Changing a nanobody against an aphid SUMO protein

The target is small ubiquitin-related modifier 2-A-like isoform X1 from Myzus persicae, possibly just one domain of it: MDVRVAPEPGSPITLTVMGPGEYCTQFRMKNTCQFKKLMIAYSNVTRLILESLRFQFEGDIINETDTPYSKNLSDGDMIKVFQPMD

The starting binder is a nanobody, numbered sequentially along its chain: DVQLVESGGGLVQPGGSLRLSCAASESISSLVFVAWYRQGPGEQRELVAVILRNGKTYYADSVKGRFTISRDNAKNMVYLLMSNLRPEDTAVYYCNRDANAPWGQGTQVTVSS

Structure prediction before any mutation:
Amino acid sequence: MDVRVAPEPGSPITLTVMGPGEYCTQFRMKNTCQFKKLMIAYSNVTRLILESLRFQFEGDIINETDTPYSKNLSDGDMIKVFQPMD
Amino acid sequence: DVQLVESGGGLVQPGGSLRLSCAASESISSLVFVAWYRQGPGEQRELVAVILRNGKTYYADSVKGRFTISRDNAKNMVYLLMSNLRPEDTAVYYCNRDANAPWGQGTQVTVSS
């Protein structure tokens, strides 16, 4: 069992987002907020089509209804963003 | 607002080594990451390496195994140690805390025989 001291639900978290277009940026949210918000924000800032983007944490696909809390993310953790090949 | 200033560039022979420095105006312990980028002649800026607050590092495939990013929170410094340098590593190198933040002047690295 991974014994880490997890932040309380609702705590702020700042994540590193690394994606195509050679961007590495940060995104701040509550750890109980769904990733849909981060995904939409990333799409808007980068002007990339949201449906073309995939988001991963340590190799696992992140679904838009997941939260940093449900995926056990810690402050500063990296979300990788990529566009699958057609 | 944290400002980052690059230094340590220069002329080096192929196979040589060079350490770049990224000096922060405020504590770097509050930054979730610091990244090095580079832009070669006529090329787009590309991500080279990232160091996260928790110490995890990430590298572009083109530099993996040759470059090492590190940080010294006490000195408010982030370093890029470049080893086994090649002519294609010639570029202006930038450090940045967020791709949306203003870019510094960068530091020139030239690898030439």
């Amino acid at each position: 069992m991974d014994v880490r001291v997890a932040p309380e639900p609702g705590s702020p978290i700042t994540l590193t987002v690394m994606g195509p277009g050679e961007y590495c940026t940060q995104f701040r949210m509550k750890n109980t907020c769904q990733f849909k918000k981060l995904m939409i924000a990333y799409s808007n800032v980068t002007r990339l089509i949201l449906e073309s983007l995939r988001f991963q944490f340590e190799g696992d696909i992140i679904n838009e209804t997941d939260t940093p809390y449900s995926k056990n993310l810690s402050d500063g953790d990296m979300i990788k963003v990529f566009q699958p090949m057609d | 607002d944290v400002q980052l200033v690059e230094s340590g560039g220069g002329l080096v022979q192929p196979g040589g080594s060079l350490r770049l420095s990224c000096a922060a105006s405020e504590s770097i312990s509050s930054l979730v990451f610091v990244a090095w980028y580079r832009q070669g002649p006529g090329e787009q800026r590309e991500l080279v390496a990232v160091i996260l607050r928790n110490g995890k590092t990430y590298y572009a495939d083109s530099v993996k195994g040759r470059f090492t990013i590190s940080r010294d929170n006490a000195k408010n410094m982030v370093y890029l140690l470049m080893s086994n340098l090649r002519p294609e590593d010639t570029a202006v190198y930038y450090c940045n805390r967020d791709a949306n933040a203003p870019w510094g002047q960068g530091t020139q690295v030239t690898v030439s025989s």

All structures and effects on binding here are computed, not measured.

With p.Leu31Phe in CDR1, is the binder predicted to hold onto the target as well as the starting design, our baseline? Result: Yes, about as well. Neither side chain keeps a steady contact, which probably explains the tolerance. Elsewhere, binder Tyr58 trades the target's Met78 and Lys80 for Met18 and Glu22. The baseline stays.

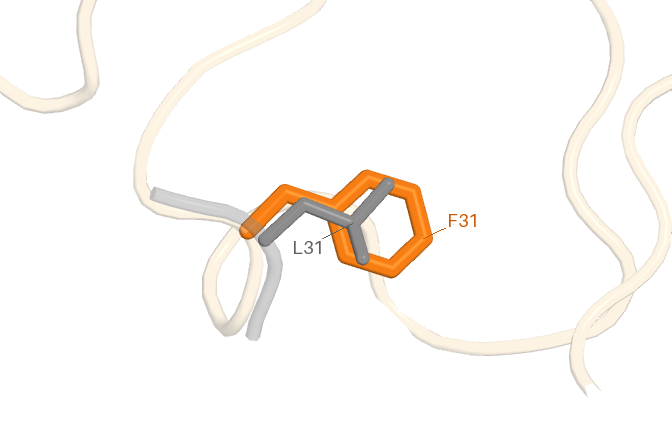
The p.Leu31Phe change, with the old side chain gray and the new one orange; target residues, blue in these close-ups, are too distant to appear here. Dashes in these pictures mark polar contacts in a single prediction; the discussion ignores those that don't recur across predictions.

Does a design with p.Arg53Lys in CDR2 and p.Ala99Val in CDR3 retain less predicted affinity than the baseline? Result: No, about the same. Lysine preserves the positive charge and the salt bridge to target Asp75. Valine, like alanine, lies against target Tyr23 and hydrogen-bonds to Cys24 backbone to backbone, a bond that needs no particular side chain. Neither change is kept.

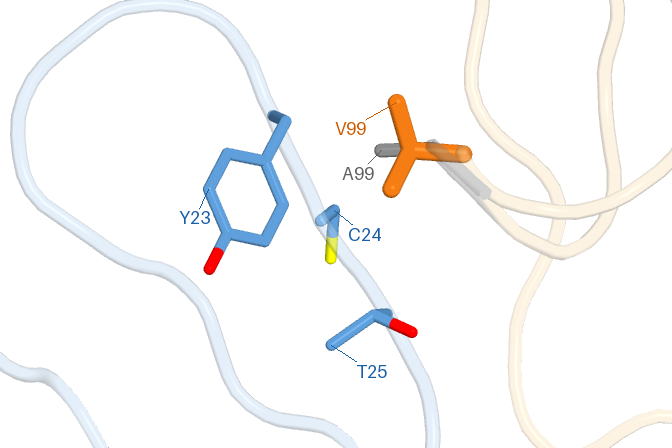
The p.Ala99Val change beside target Tyr23, Cys24 and Thr25.

Do p.Val32Gln, p.Asp98Trp and p.Asn100Ser disrupt the modelled association? Result: Yes, severely, and no reliable binding arrangement emerges. In the baseline, binder Val32 rests against target Thr14, Gln26 and Gly76. Binder Asp98 and Asn100 hydrogen-bond to target Thr25, and Asp98 also to the Gln26 backbone. A longer polar group at 32 or a bulky ring at 98 could be disruptive, but we cannot separate the changes.

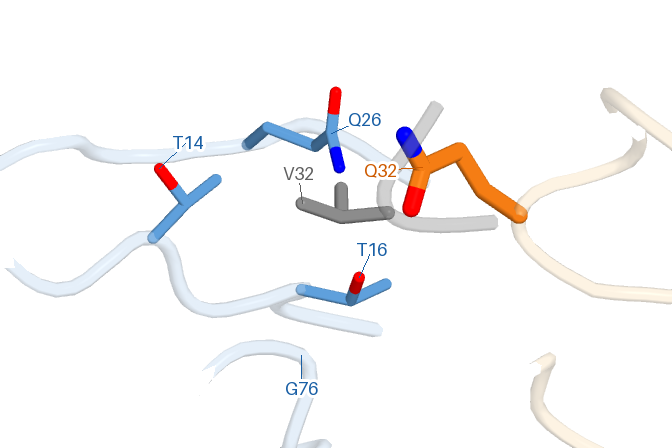
The p.Val32Gln change with target Thr14, Thr16, Gln26 and Gly76.

With p.Phe33Tyr, p.Tyr58Gly and p.Asp98His, is the binder expected to hold on as well as before? Result: No, far less well, and its placement is uncertain. Binder Phe33 in CDR1 normally covers target Thr16, Cys24, Thr25 and Gln26, where an added hydroxyl may not fit. Glycine removes the CDR2 ring that meets target Met78 and Lys80, and histidine replaces the hydrogen-bonding carboxylate at 98. Any of these could be responsible.

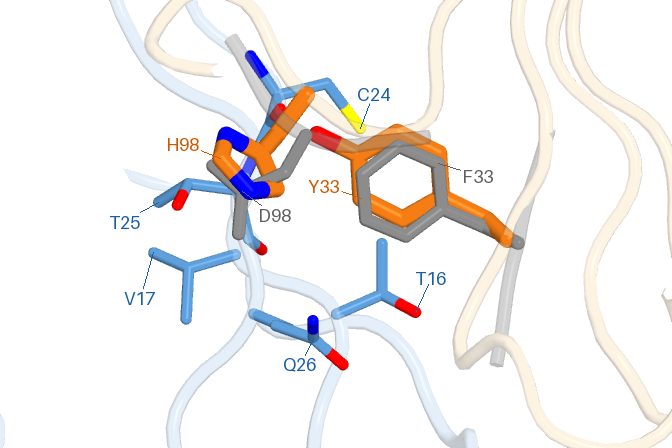
The p.Phe33Tyr and p.Asp98His changes, overlaid on the baseline pose, near target Thr16, Cys24, Thr25 and Gln26.

Does a design with p.Ser30Thr, p.Arg53Lys and p.Arg97Met retain less predicted affinity? Result: No, it holds much more, and becomes the baseline. The contacts do not explain why. Binder position 30 still has no steady partner, 53 keeps its salt bridge to target Asp75, and 97 still only grazes target Gln26. Binder Asp98 even loses its hydrogen bonds, and Phe33 its contact with target Gln26. Lys53 earlier accompanied a neutral outcome, which hints at the other changes without isolating either.

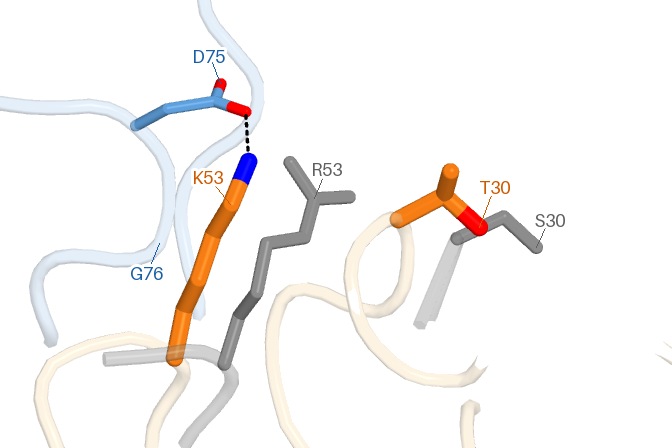
The p.Arg53Lys and p.Ser30Thr changes, with target Asp75 and Gly76.

Do p.Val32Phe, p.Leu52Val and p.Tyr58Arg disrupt the modelled association? Result: Yes, badly, leaving no trustworthy pose. Together they put a large ring in the valine's place, shorten the CDR2 leucine that spans target Thr16 and Met78, and swap the aromatic neighbour of Met78 for a charged chain. Crowding and lost nonpolar contact are both plausible.

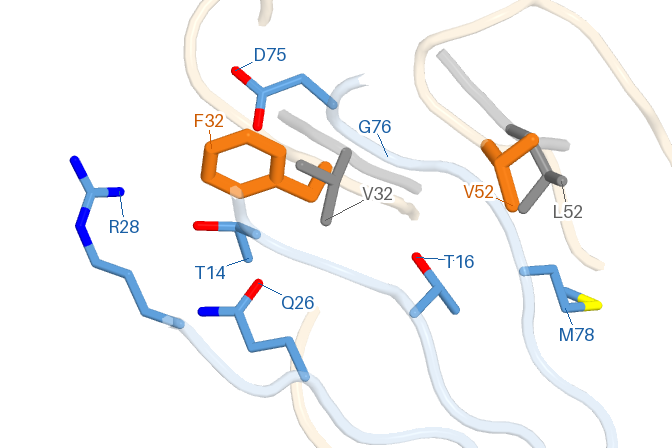
The p.Val32Phe and p.Leu52Val changes among target Thr14, Thr16, Gln26, Gly76 and Met78.

With p.Asn100Tyr in CDR3, is the binder predicted to hold on as well as before? Result: Yes, and even better. The baseline's asparagine only brushes target Thr25. Tyrosine reaches Tyr23 and Thr25 on a target strand and Val45 and Thr46 on a helix, so its broad ring probably buries surface that asparagine leaves open. Binder Met97 gains a backbone hydrogen bond to target Gln26, and Asp98 regains its bond to Thr25. This is the new baseline.

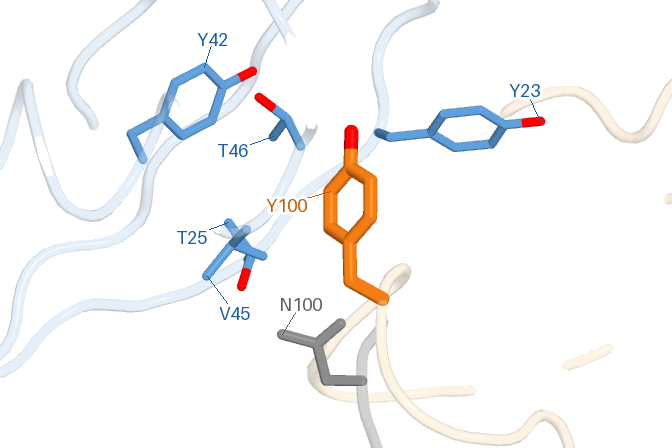
The p.Asn100Tyr change with target Tyr23, Thr25, Tyr42, Val45 and Thr46.

Does a design with p.Ala99Gly and p.Tyr100Gln retain less predicted affinity? Result: Yes, far less, with no dependable pose. Glycine drops the methyl group beside target Tyr23 and may loosen the backbone that pairs with Cys24. Glutamine replaces the ring spanning strand and helix with a flexible polar chain. Their shares of the loss are unknown.

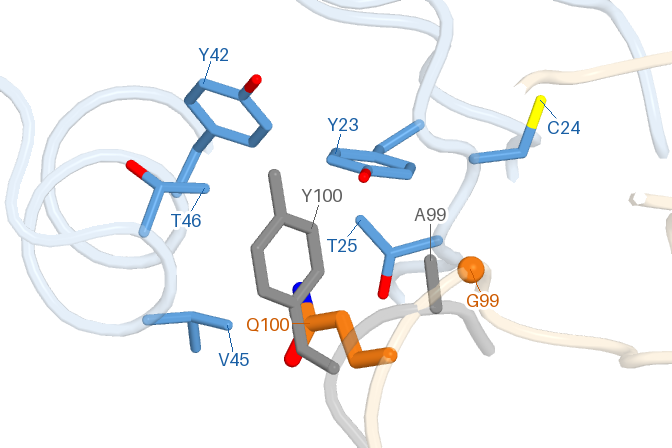
The p.Tyr100Gln and p.Ala99Gly changes, overlaid on the baseline pose, near target Tyr23, Cys24, Thr25, Val45 and Thr46.

Do p.Val50Tyr and p.Tyr100Val disrupt the modelled association? Result: Yes, greatly. In CDR2, Tyr50 makes fuller contact with target Met18 and Met78 than valine does, but binder Leu52 loses target Thr16 and Phe33 loses Thr25. At 100, valine reaches only target Val45. The larger residue may displace its neighbours while the smaller one leaves a gap.

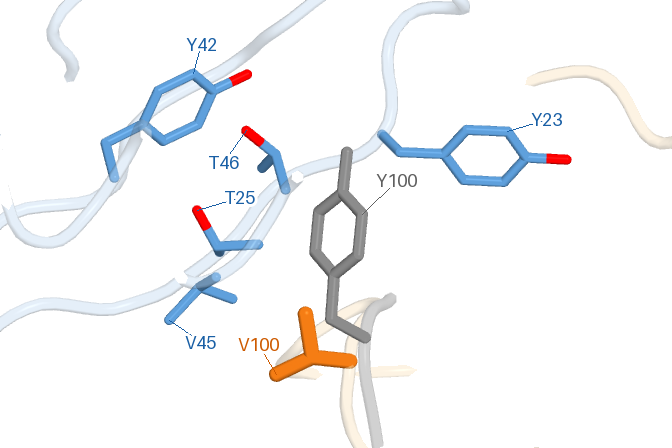
The p.Tyr100Val change with target Tyr23, Thr25, Val45 and Thr46.

With p.Val50Leu alone, is the binder expected to hold on as well as before? Result: Yes, about as well. Valine skims target Met18, Cys24 and Met78, while the longer leucine settles against Cys24. That nonpolar contact brings no clear gain, so the baseline stays.

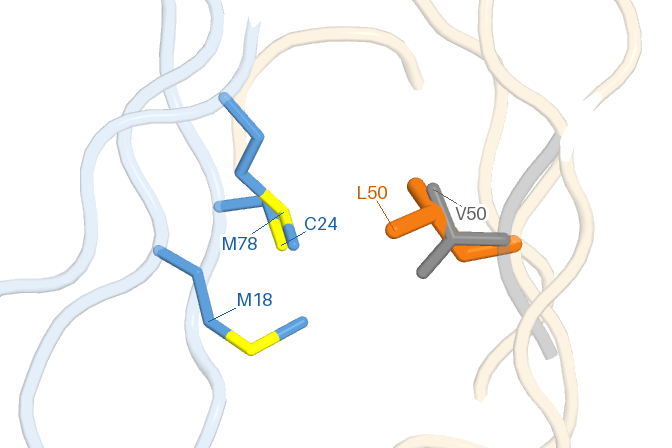
The p.Val50Leu change with target Met18, Cys24 and Met78.

Does a design with p.Asn54Tyr and p.Tyr100Ser retain less predicted affinity? Result: Yes, it retains less. In CDR2, position 54 goes from a faint contact with target Asp77 to lying against Asp2 and Arg4. Ser100, however, only grazes target Thr25, and the hydrogen bonds from binder Met97 and Asp98 disappear. The new ring seemingly cannot make up for the one removed.

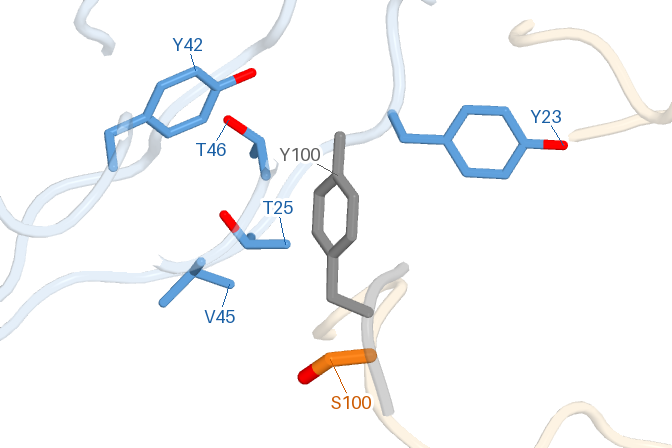
The p.Tyr100Ser change with target Tyr23, Thr25, Val45 and Thr46.

Do p.Phe33Trp, p.Val50Ala and p.Tyr100Phe disrupt the modelled association? Result: Yes, severely, and the binder cannot be placed reliably. Tryptophan may be too large for the site over target Thr16, Cys24 and Thr25, while alanine offers less surface near Cys24. Phenylalanine keeps the ring at 100 and drops only its hydroxyl, but this design cannot show whether that matters.

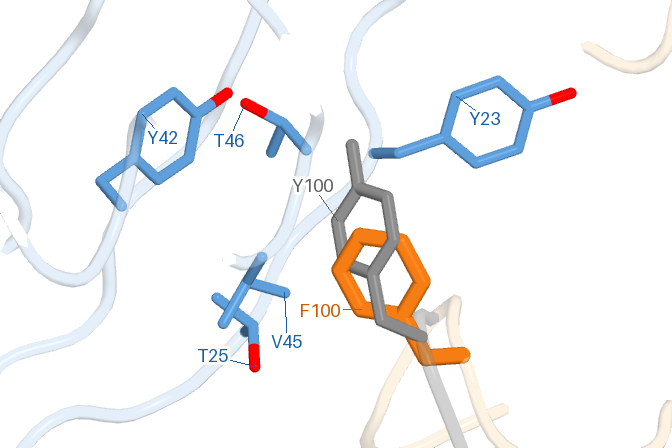
The p.Tyr100Phe change with target Tyr23, Thr25, Val45 and Thr46.

With p.Val32Ala, p.Lys56Gln and p.Tyr100Val, is the binder predicted to hold on as well as before? Result: No, far less well, with no convincing pose. Alanine offers less to target Thr14, Gln26 and Gly76, glutamine lacks the charge for the CDR2 salt bridge to target Glu58, and valine removes the ring at 100. The losses may add up.

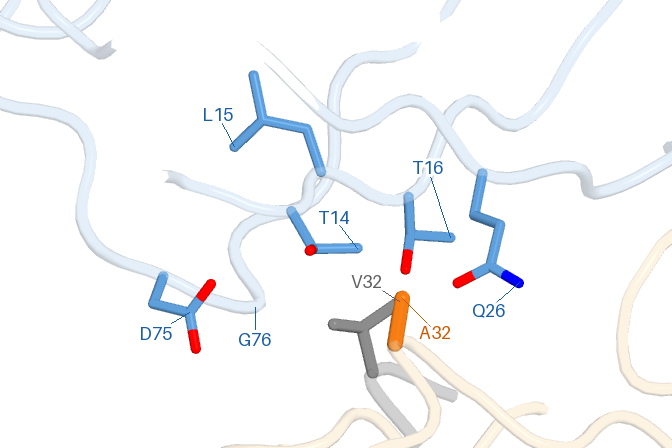
The p.Val32Ala change with target Thr14, Thr16, Gln26 and Gly76.

Does a design with only p.Val32Leu retain less predicted affinity? Result: Yes, far less, and no credible pose remains. Here one change carries the whole effect. Leucine is nonpolar too, but it is longer and branches farther from the backbone. We can infer that the site by target Thr14, Gln26 and Gly76, or the binder's own loop, is particular about shape.

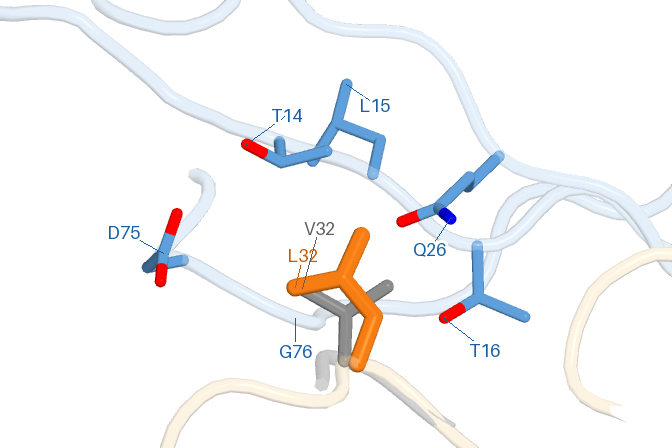
The p.Val32Leu change with target Thr14, Thr16, Gln26 and Gly76.

Do p.Lys53Arg and p.Tyr58Gly disrupt the modelled association? Result: Yes, greatly. Arginine keeps the salt bridge to target Asp75, but glycine loses the tyrosine's contact with Met78, and binder Met97 loses its backbone bond to target Gln26. With the charge pair intact, the missing ring is the likelier cause, though it is not tested alone.

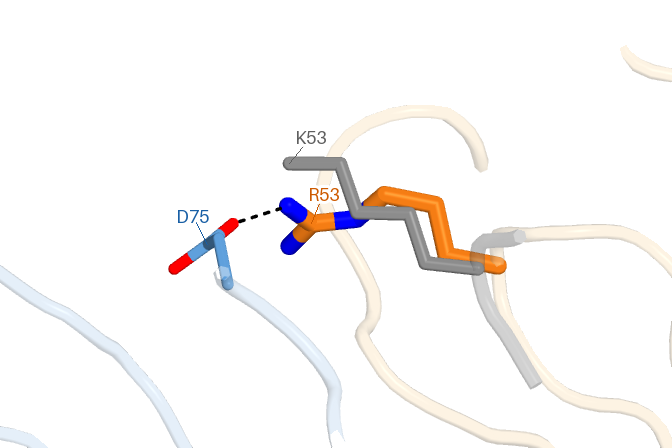
The p.Lys53Arg change beside target Asp75.

With p.Ile28Lys and p.Val50Leu, is the binder expected to hold on as well as before? Result: Yes, and better, making this the baseline. Leu50 again meets target Cys24, while position 28 in CDR1 has no steady contact before or after. Binder Phe33 regains target Gln26, Lys53 nestles against Asp75 and Gly76, and Val32 loses Gly76. Since p.Val50Leu alone is neutral, the gain seems to need Lys28, by itself or in combination, perhaps through an indirect effect on the loop.

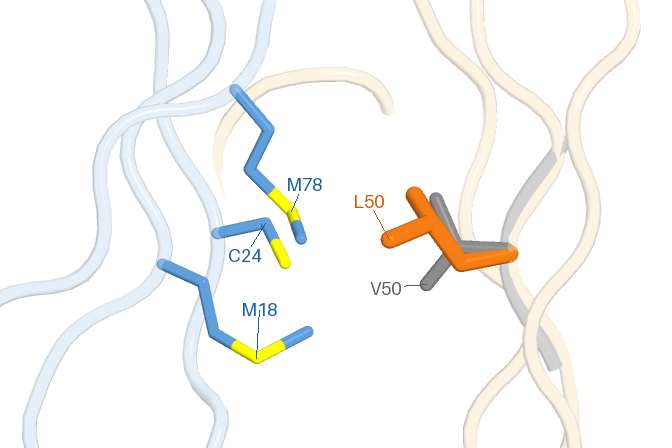
The p.Val50Leu change with target Met18, Cys24 and Met78.

Does a design with p.Leu52Phe retain less predicted affinity? Result: Yes, much less. Phenylalanine still touches target Thr16 and Met78, but binder Lys53 loses target Gly76 and binder Tyr58 loses Met78. The larger, stiffer side chain probably keeps its own contacts at its neighbours' expense.

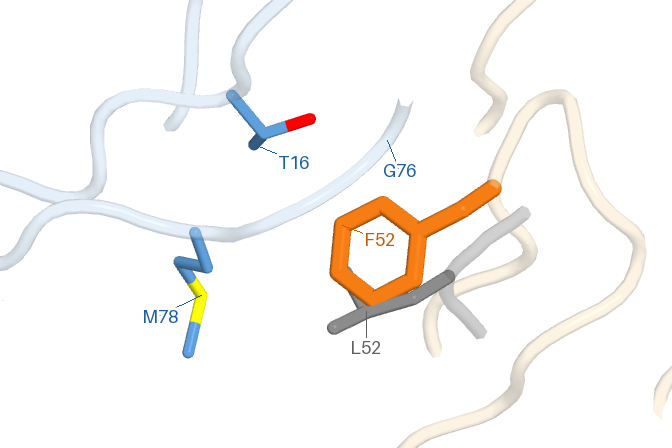
The p.Leu52Phe change with target Thr16, Gly76 and Met78.

Do p.Phe33Ile, p.Asn54Val and p.Tyr100Phe disrupt the modelled association? Result: Yes, greatly. Ile33 keeps target Thr16 and Gln26 but loses Cys24 and Thr25. Val54 makes only a glancing contact, and Phe100 keeps the tyrosine's partners. Binder Val32 loses target Thr14, Met97 loses its backbone bond, and Lys53 comes near the like-charged target Arg28. The lost ring at 33 is a reasonable suspect, though unproven.

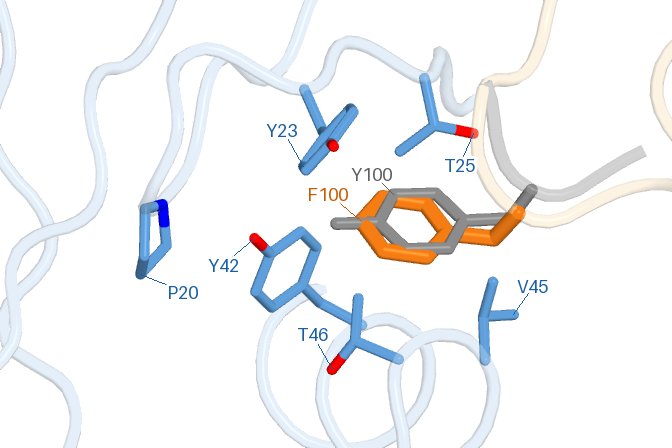
The p.Tyr100Phe change with target Pro20, Tyr23, Thr25, Val45 and Thr46.

The best design carries p.Ile28Lys, p.Ser30Thr, p.Val50Leu, p.Arg53Lys, p.Arg97Met and p.Asn100Tyr. It is predicted to bind far better than the start, with a confidently modelled interface: DVQLVESGGGLVQPGGSLRLSCAASESKSTLVFVAWYRQGPGEQRELVALILKNGKTYYADSVKGRFTISRDNAKNMVYLLMSNLRPEDTAVYYCNMDAYAPWGQGTQVTVSS

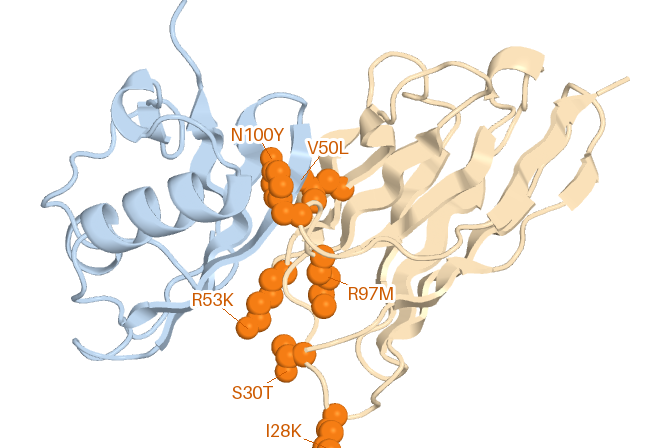
The whole final complex, with the target pale blue, the binder pale orange and the changed side chains as orange spheres.

What does this target want from a binder? The predictions favor close pairing with its strand from Tyr23 to Gln26, through hydrogen bonds from binder Tyr37, Met97, Asp98 and Ala99, with Phe33 lying across the strand. They favor an aromatic ring at binder position 100 that reaches on to target Val45 and Thr46, with tyrosine the best supported.

Elsewhere on the binder, they favor compact valine at 32 beside target Thr14, valine or leucine at 50 near Cys24, leucine at 52 against Thr16 and Met78, tyrosine at 58 against Met78, and a positive charge at 53 facing Asp75. Lys28, Thr30 and Met97 are worth keeping, though their contacts do not explain the predicted gains.

The clearest things to avoid are leucine at 32 and phenylalanine at 52, each of which alone sharply weakens predicted binding. Replacing Phe33, Tyr58 or Asp98, or giving up the ring at 100, also looks risky, though that evidence comes from combined changes.